Q: The target is a uracil-DNA glycosylase-like domain-containing protein from Prevotellaceae.

Target sequence: MPTEVCEALDKYQPEYVVVWGKRLWDKMPGERWQDGEPIVVDGCSTATGAYLLNNGRRVKTMAVNHPSVGYSWDYWYRVLEKFFLH

Starting nanobody, numbered sequentially along the chain: EVQLVESGGGVVQPGGSLRLSCAASGFTISRYSTYWYRQAAGIERELIASIFFFGLTYYVKSVKGRFTISRDNSENTMYLQMNSLRAEDTGLYYCAKNDLPGDSGIVFIGRGADYWGQGTLVTVSS

Co-folded model of the target and the binder:
Amino acid sequence: MPTEVCEALDKYQPEYVVVWGKRLWDKMPGERWQDGEPIVVDGCSTATGAYLLNNGRRVKTMAVNHPSVGYSWDYWYRVLEKFFLH
Amino acid sequence: EVQLVESGGGVVQPGGSLRLSCAASGFTISRYSTYWYRQAAGIERELIASIFFFGLTYYVKSVKGRFTISRDNSENTMYLQMNSLRAEDTGLYYCAKNDLPGDSGIVFIGRGADYWGQGTLVTVSS
């Protein structure tokens, strides 16, 4: 799984990566990862960072939690808007 | 065989509307995150809208509030409703996906799509 994620990153060379769910986020590889500035919306912090690709590009990455009690799609739209602007 | 076929482009006046369609075959559109890109002359393709496999949508600032992305799963088709069109919206519009299924939980956005349509031309001129 970690090797498959890094291989996919090198293959697709995405501009951004969004990971759906905390469980998957916690399983993302630590290899080639660098912490970035968190995104703060309504006093809530969302971790972001980047993966270093095989050609030296850095790909901004964050997680979106599944909507549940206490979270709204409006909240995540605002987080994503800030994420894509960075 | 995976195919994406755009349609619905045309010539419209500023302030007008168009609805683009992206007919998908060879995969179930609701199982993937899919994207609309556009390309103006002399510029690289730019992402303009996304619909993630889990239903959340995203729009770049220049189209937010004017464009709406949607899907009709029974037709295996993605749409882009474009309202309040401006001259700067002129360009070739593509839909795209990669081979990474959405139920993996990882969504790649931007470059590196494995499949692109041929594009549908939108011209906004007075």

A: All structures and changes in binding here are a model's predictions, not measurements.

Q: The first trial is G105→D, in the binder's CDR3. How does it fare?

A: It ranks worse than the starting design, which remains the reference. Aspartate keeps glycine's backbone hydrogen bond to target W20 and adds contact with target L24, but binder G112 loses its backbone bond to target Y12. A charge beside leucine may be a poor fit.

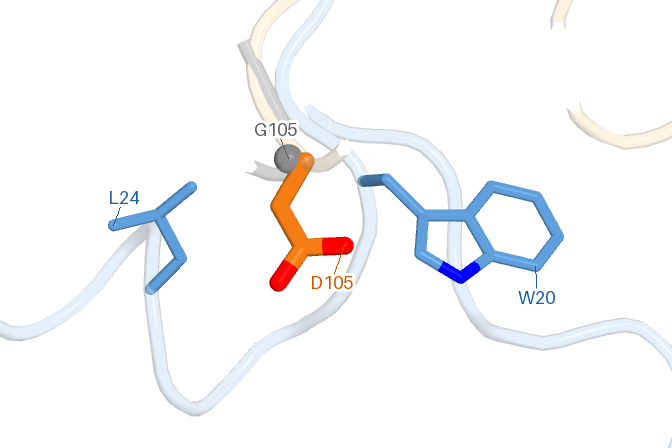
G105→D near target W20 and L24, with the old side chain gray, the new one orange and target residues blue. In every panel, a dashed line is a polar contact in that particular model; the text goes by what most predictions agree on, which may be fewer bonds.

Q: What about G105→D together with I109→A, also in CDR3?

A: The pair ranks far lower, and the model cannot place it reliably. In the reference, binder I109 makes backbone hydrogen bonds with target E15 and Y16 and rests against target Y16 and F84. Alanine would probably give up that hydrophobic contact, adding to the cost of the aspartate.

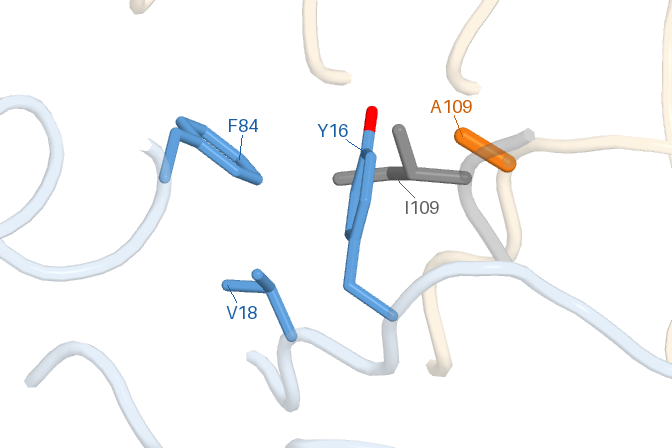
I109→A with target Y16, V18 and F84.

Q: And an aromatic residue, G105→Y, on its own?

A: That is a poorer predicted binder. Its pose is uncertain, so the fate of the backbone bond to target W20 is unknown. The ring may be too bulky for the space glycine occupies.

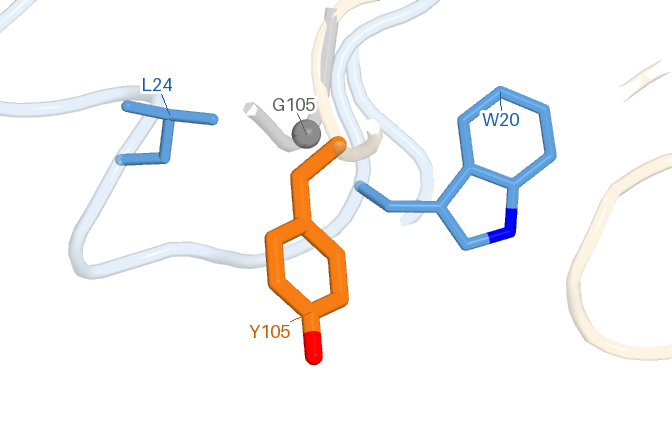
G105→Y with target W20 and L24.

Q: Further along CDR3, what does G110→N do?

A: It ranks lower. Either residue only grazes target E15, but the surroundings shift. Binder I109 gains contact with target V18, and binder R111 a backbone hydrogen bond to E15. Meanwhile target Y12 loses its contact with binder N98 and its hydrogen bonds with binder G112 and D114, which may outweigh the gains.

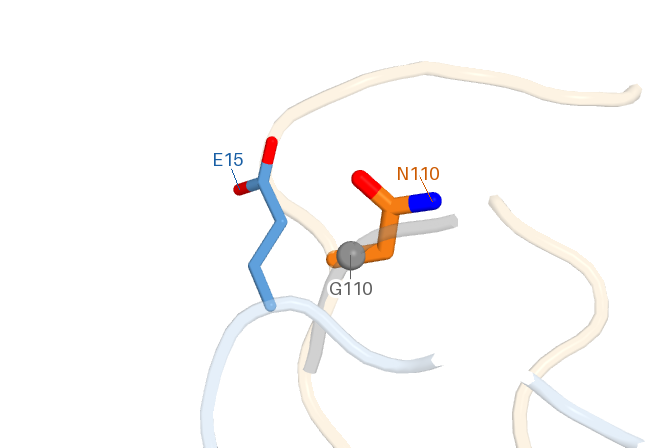
G110→N with target E15.

Q: How does G105→M compare with the reference?

A: By the model, it is less likely to bind. No dependable pose emerges to compare with glycine's bond to target W20. Methionine is flexible and uncharged, so the difficulty may lie in having a side chain here at all.

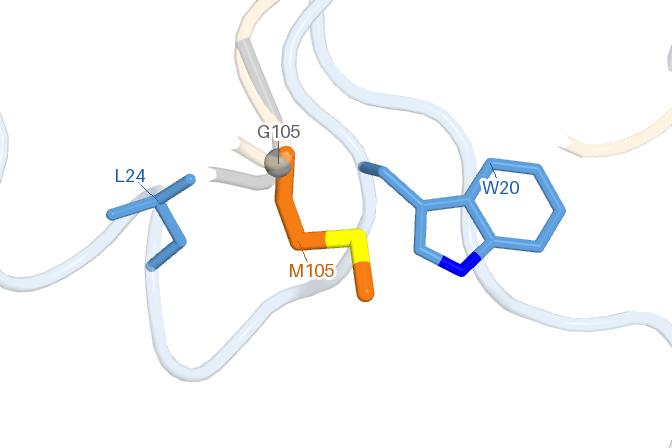
G105→M with target W20 and L24.

Q: What happens next door, with I106→L?

A: This ranks far higher and becomes the reference. Leucine keeps isoleucine's contacts with target L24 and M28 and also reaches V19. Moving the branch farther from the backbone plausibly fits this hydrophobic patch better. Elsewhere, binder F54 gains target V64, while binder V107 loses its side-chain contact with target V18 and binder G112 its bond to target Y12.

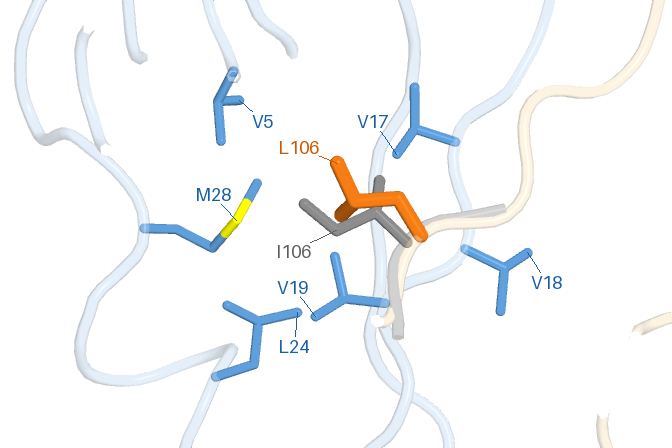
I106→L with target V5, V17, V18, V19, L24 and M28.

Q: With L106 carried forward, what does G105→V give?

A: A far poorer predicted binder, with no trustworthy pose. Valine branches right beside the backbone and may hinder the conformation that lets glycine bond to target W20. Since aspartate, tyrosine and methionine also rank lower, glycine's small size or flexibility seems to matter.

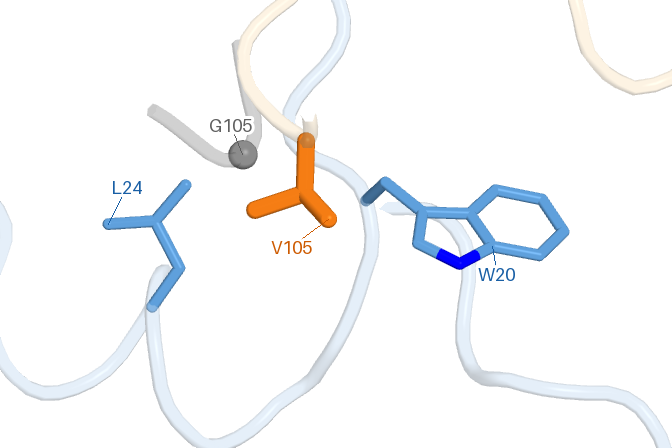
G105→V with target W20 and L24.

Q: The next mutation is D99→Y, near the start of CDR3. What is the result?

A: It ranks better and joins L106 in the reference. Aspartate has a backbone hydrogen bond to target Y12, whereas tyrosine lies against that residue, plausibly offering its ring a better-matched surface. Binder N98 and D114 lose their contacts with Y12. In CDR2, F54 gains target V18 and Y58 gains target Y77 and L80, so the benefit may not be purely local.

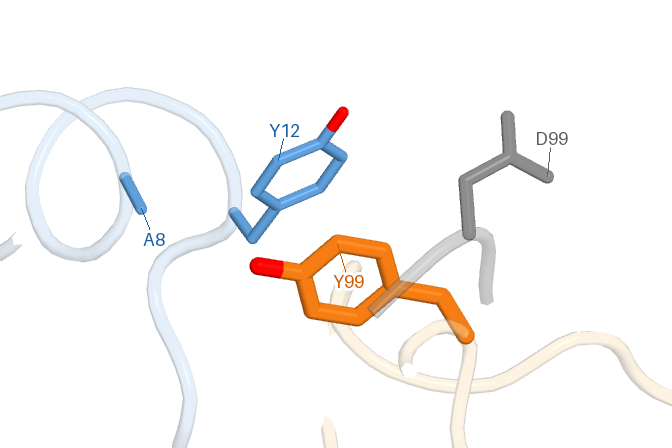
D99→Y with target A8 and Y12.

Q: Turning to CDR2, what about L56→G?

A: The model finds it far less likely to bind and cannot settle on a pose. In the reference, the leucine sits against target W73. Glycine removes that hydrophobic side chain and may also loosen the loop.

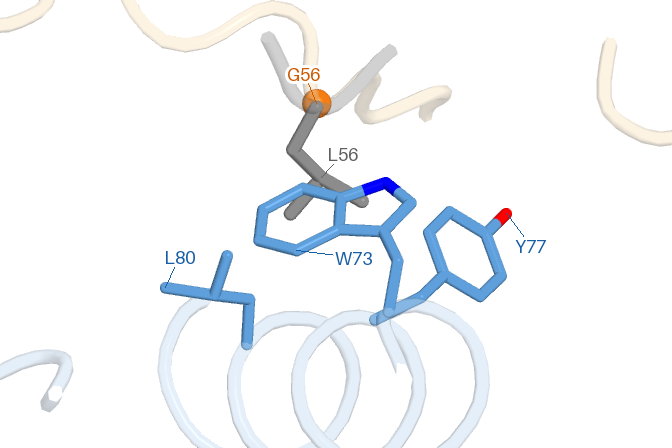
L56→G with target W73, Y77 and L80.

Q: Back in CDR3, how does G110→S do?

A: It is predicted to be harmful. Serine, like glycine, only brushes target Q13, P14 and E15. Binder R111 gains a salt bridge to E15, but binder A113 loses its backbone bond to target Y12 and its contact with P14. As with asparagine, a side chain here seems to disturb how the loop meets Y12.

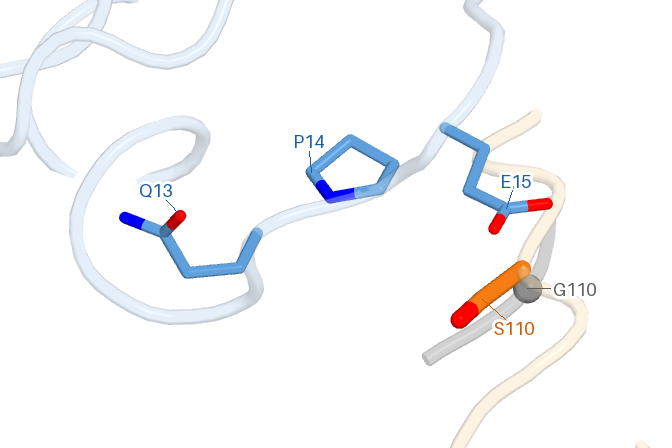
G110→S with target Q13, P14 and E15.

Q: What if V107→F and I109→G are made together?

A: The design ranks far worse. In the reference, binder V107 pairs backbones with target V18, and binder I109 with target E15 and Y16, while their side chains touch target V18, Y16 and F84. The variant has no reliable pose. Crowding by phenylalanine and a gap left by glycine are both plausible, but this trial cannot separate them.

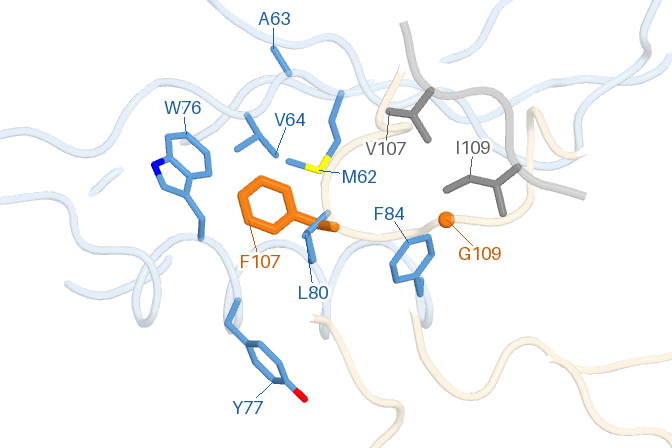
V107→F and I109→G, overlaid on the earlier design's pose, with target M62, A63, V64, W76, Y77, L80 and F84.

Q: What comes of F53→I in CDR2?

A: It ranks far lower. Phenylalanine leans on target W20, while isoleucine finds no lasting contact. Binder F54 also loses target V18 and V64, and binder A113 its backbone bond to target Y12. The ring may both meet the tryptophan and help position its neighbor.

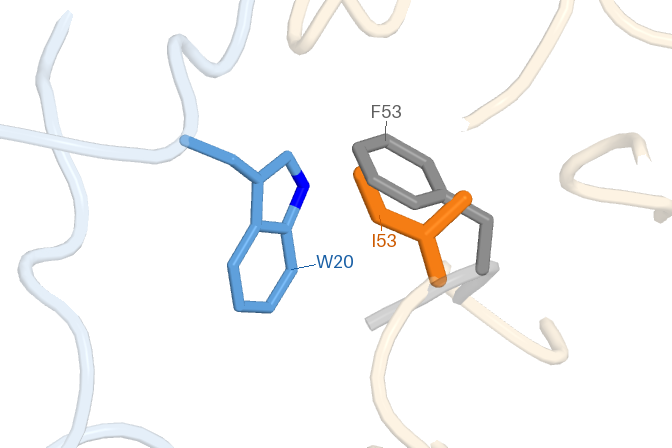
F53→I with target W20.

Q: And adding a hydroxyl to that neighbor, F54→Y?

A: That is predicted to be very harmful. Phenylalanine nestles among target V18, W20, V64 and W73. Tyrosine keeps both tryptophans and hydrogen-bonds to target H66, but leaves the valines. Binder F52 and L56 replace F53 against W20, and binder A113 loses its bond to target Y12. The hydroxyl apparently draws the ring out of a nonpolar site, at a cost the new bond does not repay.

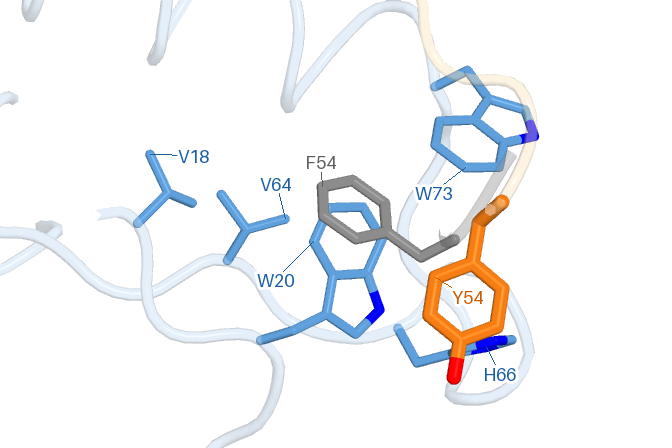
F54→Y with target V18, W20, V64, H66 and W73.

Q: How do F53→L and Y58→W, both in CDR2, fare as a pair?

A: They make a far poorer predicted binder. Leucine still touches target W20, and tryptophan keeps target Y77, L80 and F84 but loses E81. Binder F54 again trades target V18 and V64 for H66, binder F52 reaches W20, and framework E44 approaches the like-charged target E15. The shift of F54 and the repulsion could both hurt, but neither mutation can be singled out.

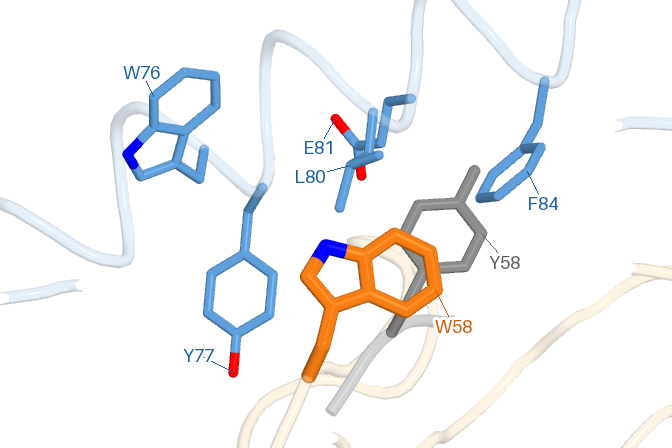
Y58→W with target W76, Y77, L80, E81 and F84.

Q: What does Y59→L change in CDR2?

A: It is predicted to be harmless, ranking about the same, and the reference stays as it is. Both residues hydrogen-bond to target Y77 through the backbone, which probably explains the tolerance. Binder F52 gains contact with target L80, to no evident benefit.

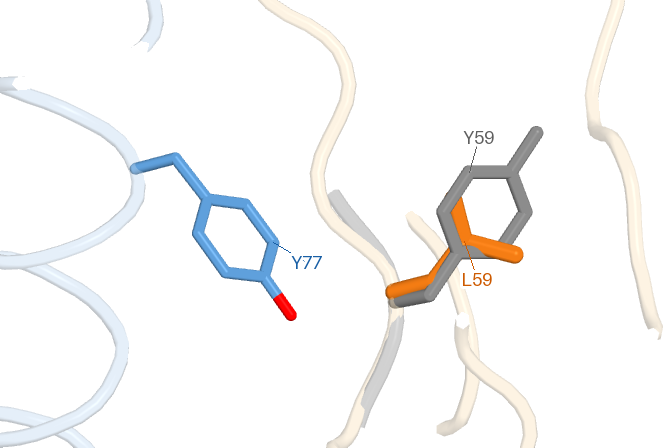
Y59→L with target Y77.

Q: What about replacing a charge in CDR3, with R111→F?

A: The mutation ranks far worse. Arginine lies along target Q13, E15 and R57, while phenylalanine retains only E15. Binder A113 also loses its bond to target Y12 and its contact with target P14. Despite the like charge of R57, this polar patch seems to suit arginine better than a nonpolar ring.

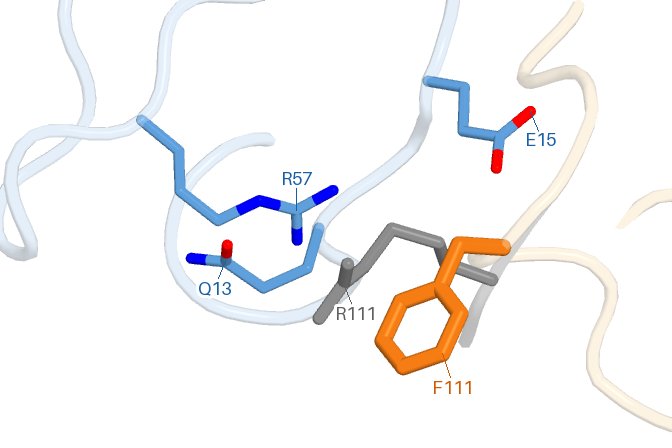
R111→F with target Q13, E15 and R57.

Q: And I109→Y, in the same loop?

A: By the model, it is far less likely to bind. Its placement is too uncertain to show new contacts. Tyrosine may not fit where isoleucine meets target Y16 and F84, which could disrupt the backbone pairing with target E15 and Y16.

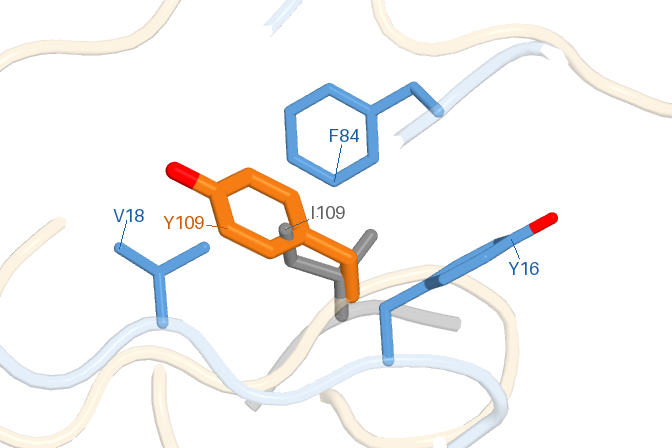
I109→Y with target Y16, V18 and F84.

Q: What happens with T57→I in CDR2 plus G102→S in CDR3?

A: The pair ranks higher, and both enter the reference. Position 57 only skims target Y77 before and after, and position 102 has no stable target contact in either form. Binder L56 gains contact with Y77, while binder V107 loses side-chain contact with target V18. These changes do not clearly explain the gain, and neither mutation can be credited alone.

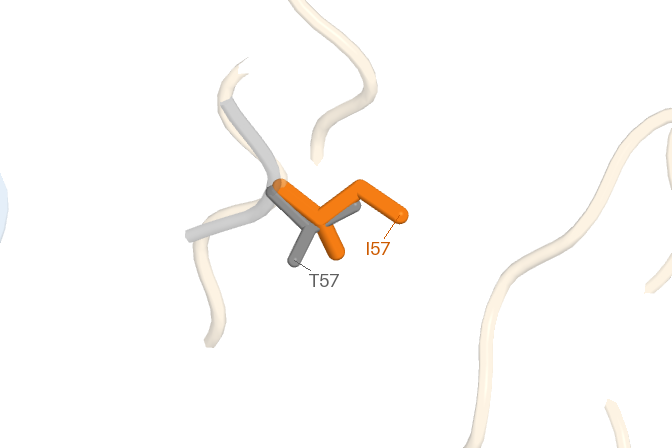
T57→I, with no target residue near enough to be drawn.

Q: Which design is best overall?

A: The one carrying T57→I, D99→Y, G102→S and I106→L. It is a far better predicted binder than the start, and its interface is modelled with confidence.

Final sequence: EVQLVESGGGVVQPGGSLRLSCAASGFTISRYSTYWYRQAAGIERELIASIFFFGLIYYVKSVKGRFTISRDNSENTMYLQMNSLRAEDTGLYYCAKNYLPSDSGLVFIGRGADYWGQGTLVTVSS

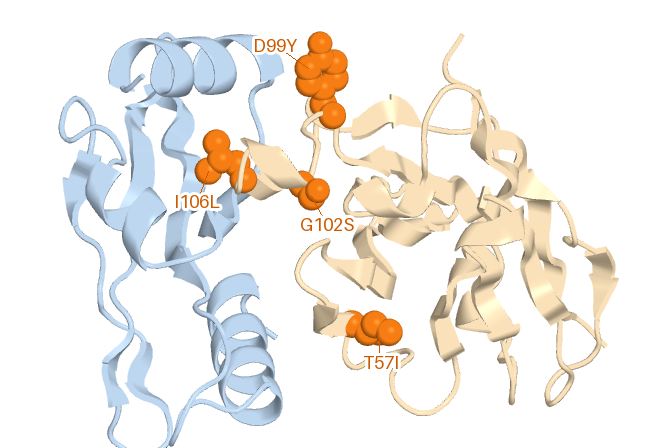
The whole final complex, with the target pale blue, the binder pale orange and side chains that differ from the start as orange spheres.

Q: So what does this target want from a binder?

A: The predictions favor a CDR3 that pairs its backbone with the target's strand from E15 to W20, through binder G105, V107 and I109. Well-fitted hydrophobic side chains flank that pairing: leucine at 106 against target V19, L24 and M28, phenylalanine at 108 among target A8, L9, Y12, P14 and V17, and isoleucine at 109 against target Y16 and F84. They also favor tyrosine at 99 beside target Y12, and arginine at 111, which forms a salt bridge with target E15 in the final design.

In CDR2, they favor phenylalanine at 53 on target W20, phenylalanine at 54 reaching target V18 and V64, and leucine at 56 by target W73, with binder Y58 lying along the target helix from Y77 to F84. Position 59, which binds through its backbone, tolerates leucine.

The predictions argue against replacing the binder's glycines at 105 and 110, adding a hydroxyl at 54, removing the ring at 53 or the side chain at 56, and putting aromatic rings at 109 or 111. A new hydrogen bond or salt bridge is no assurance of a better rank when existing contacts are lost along with it.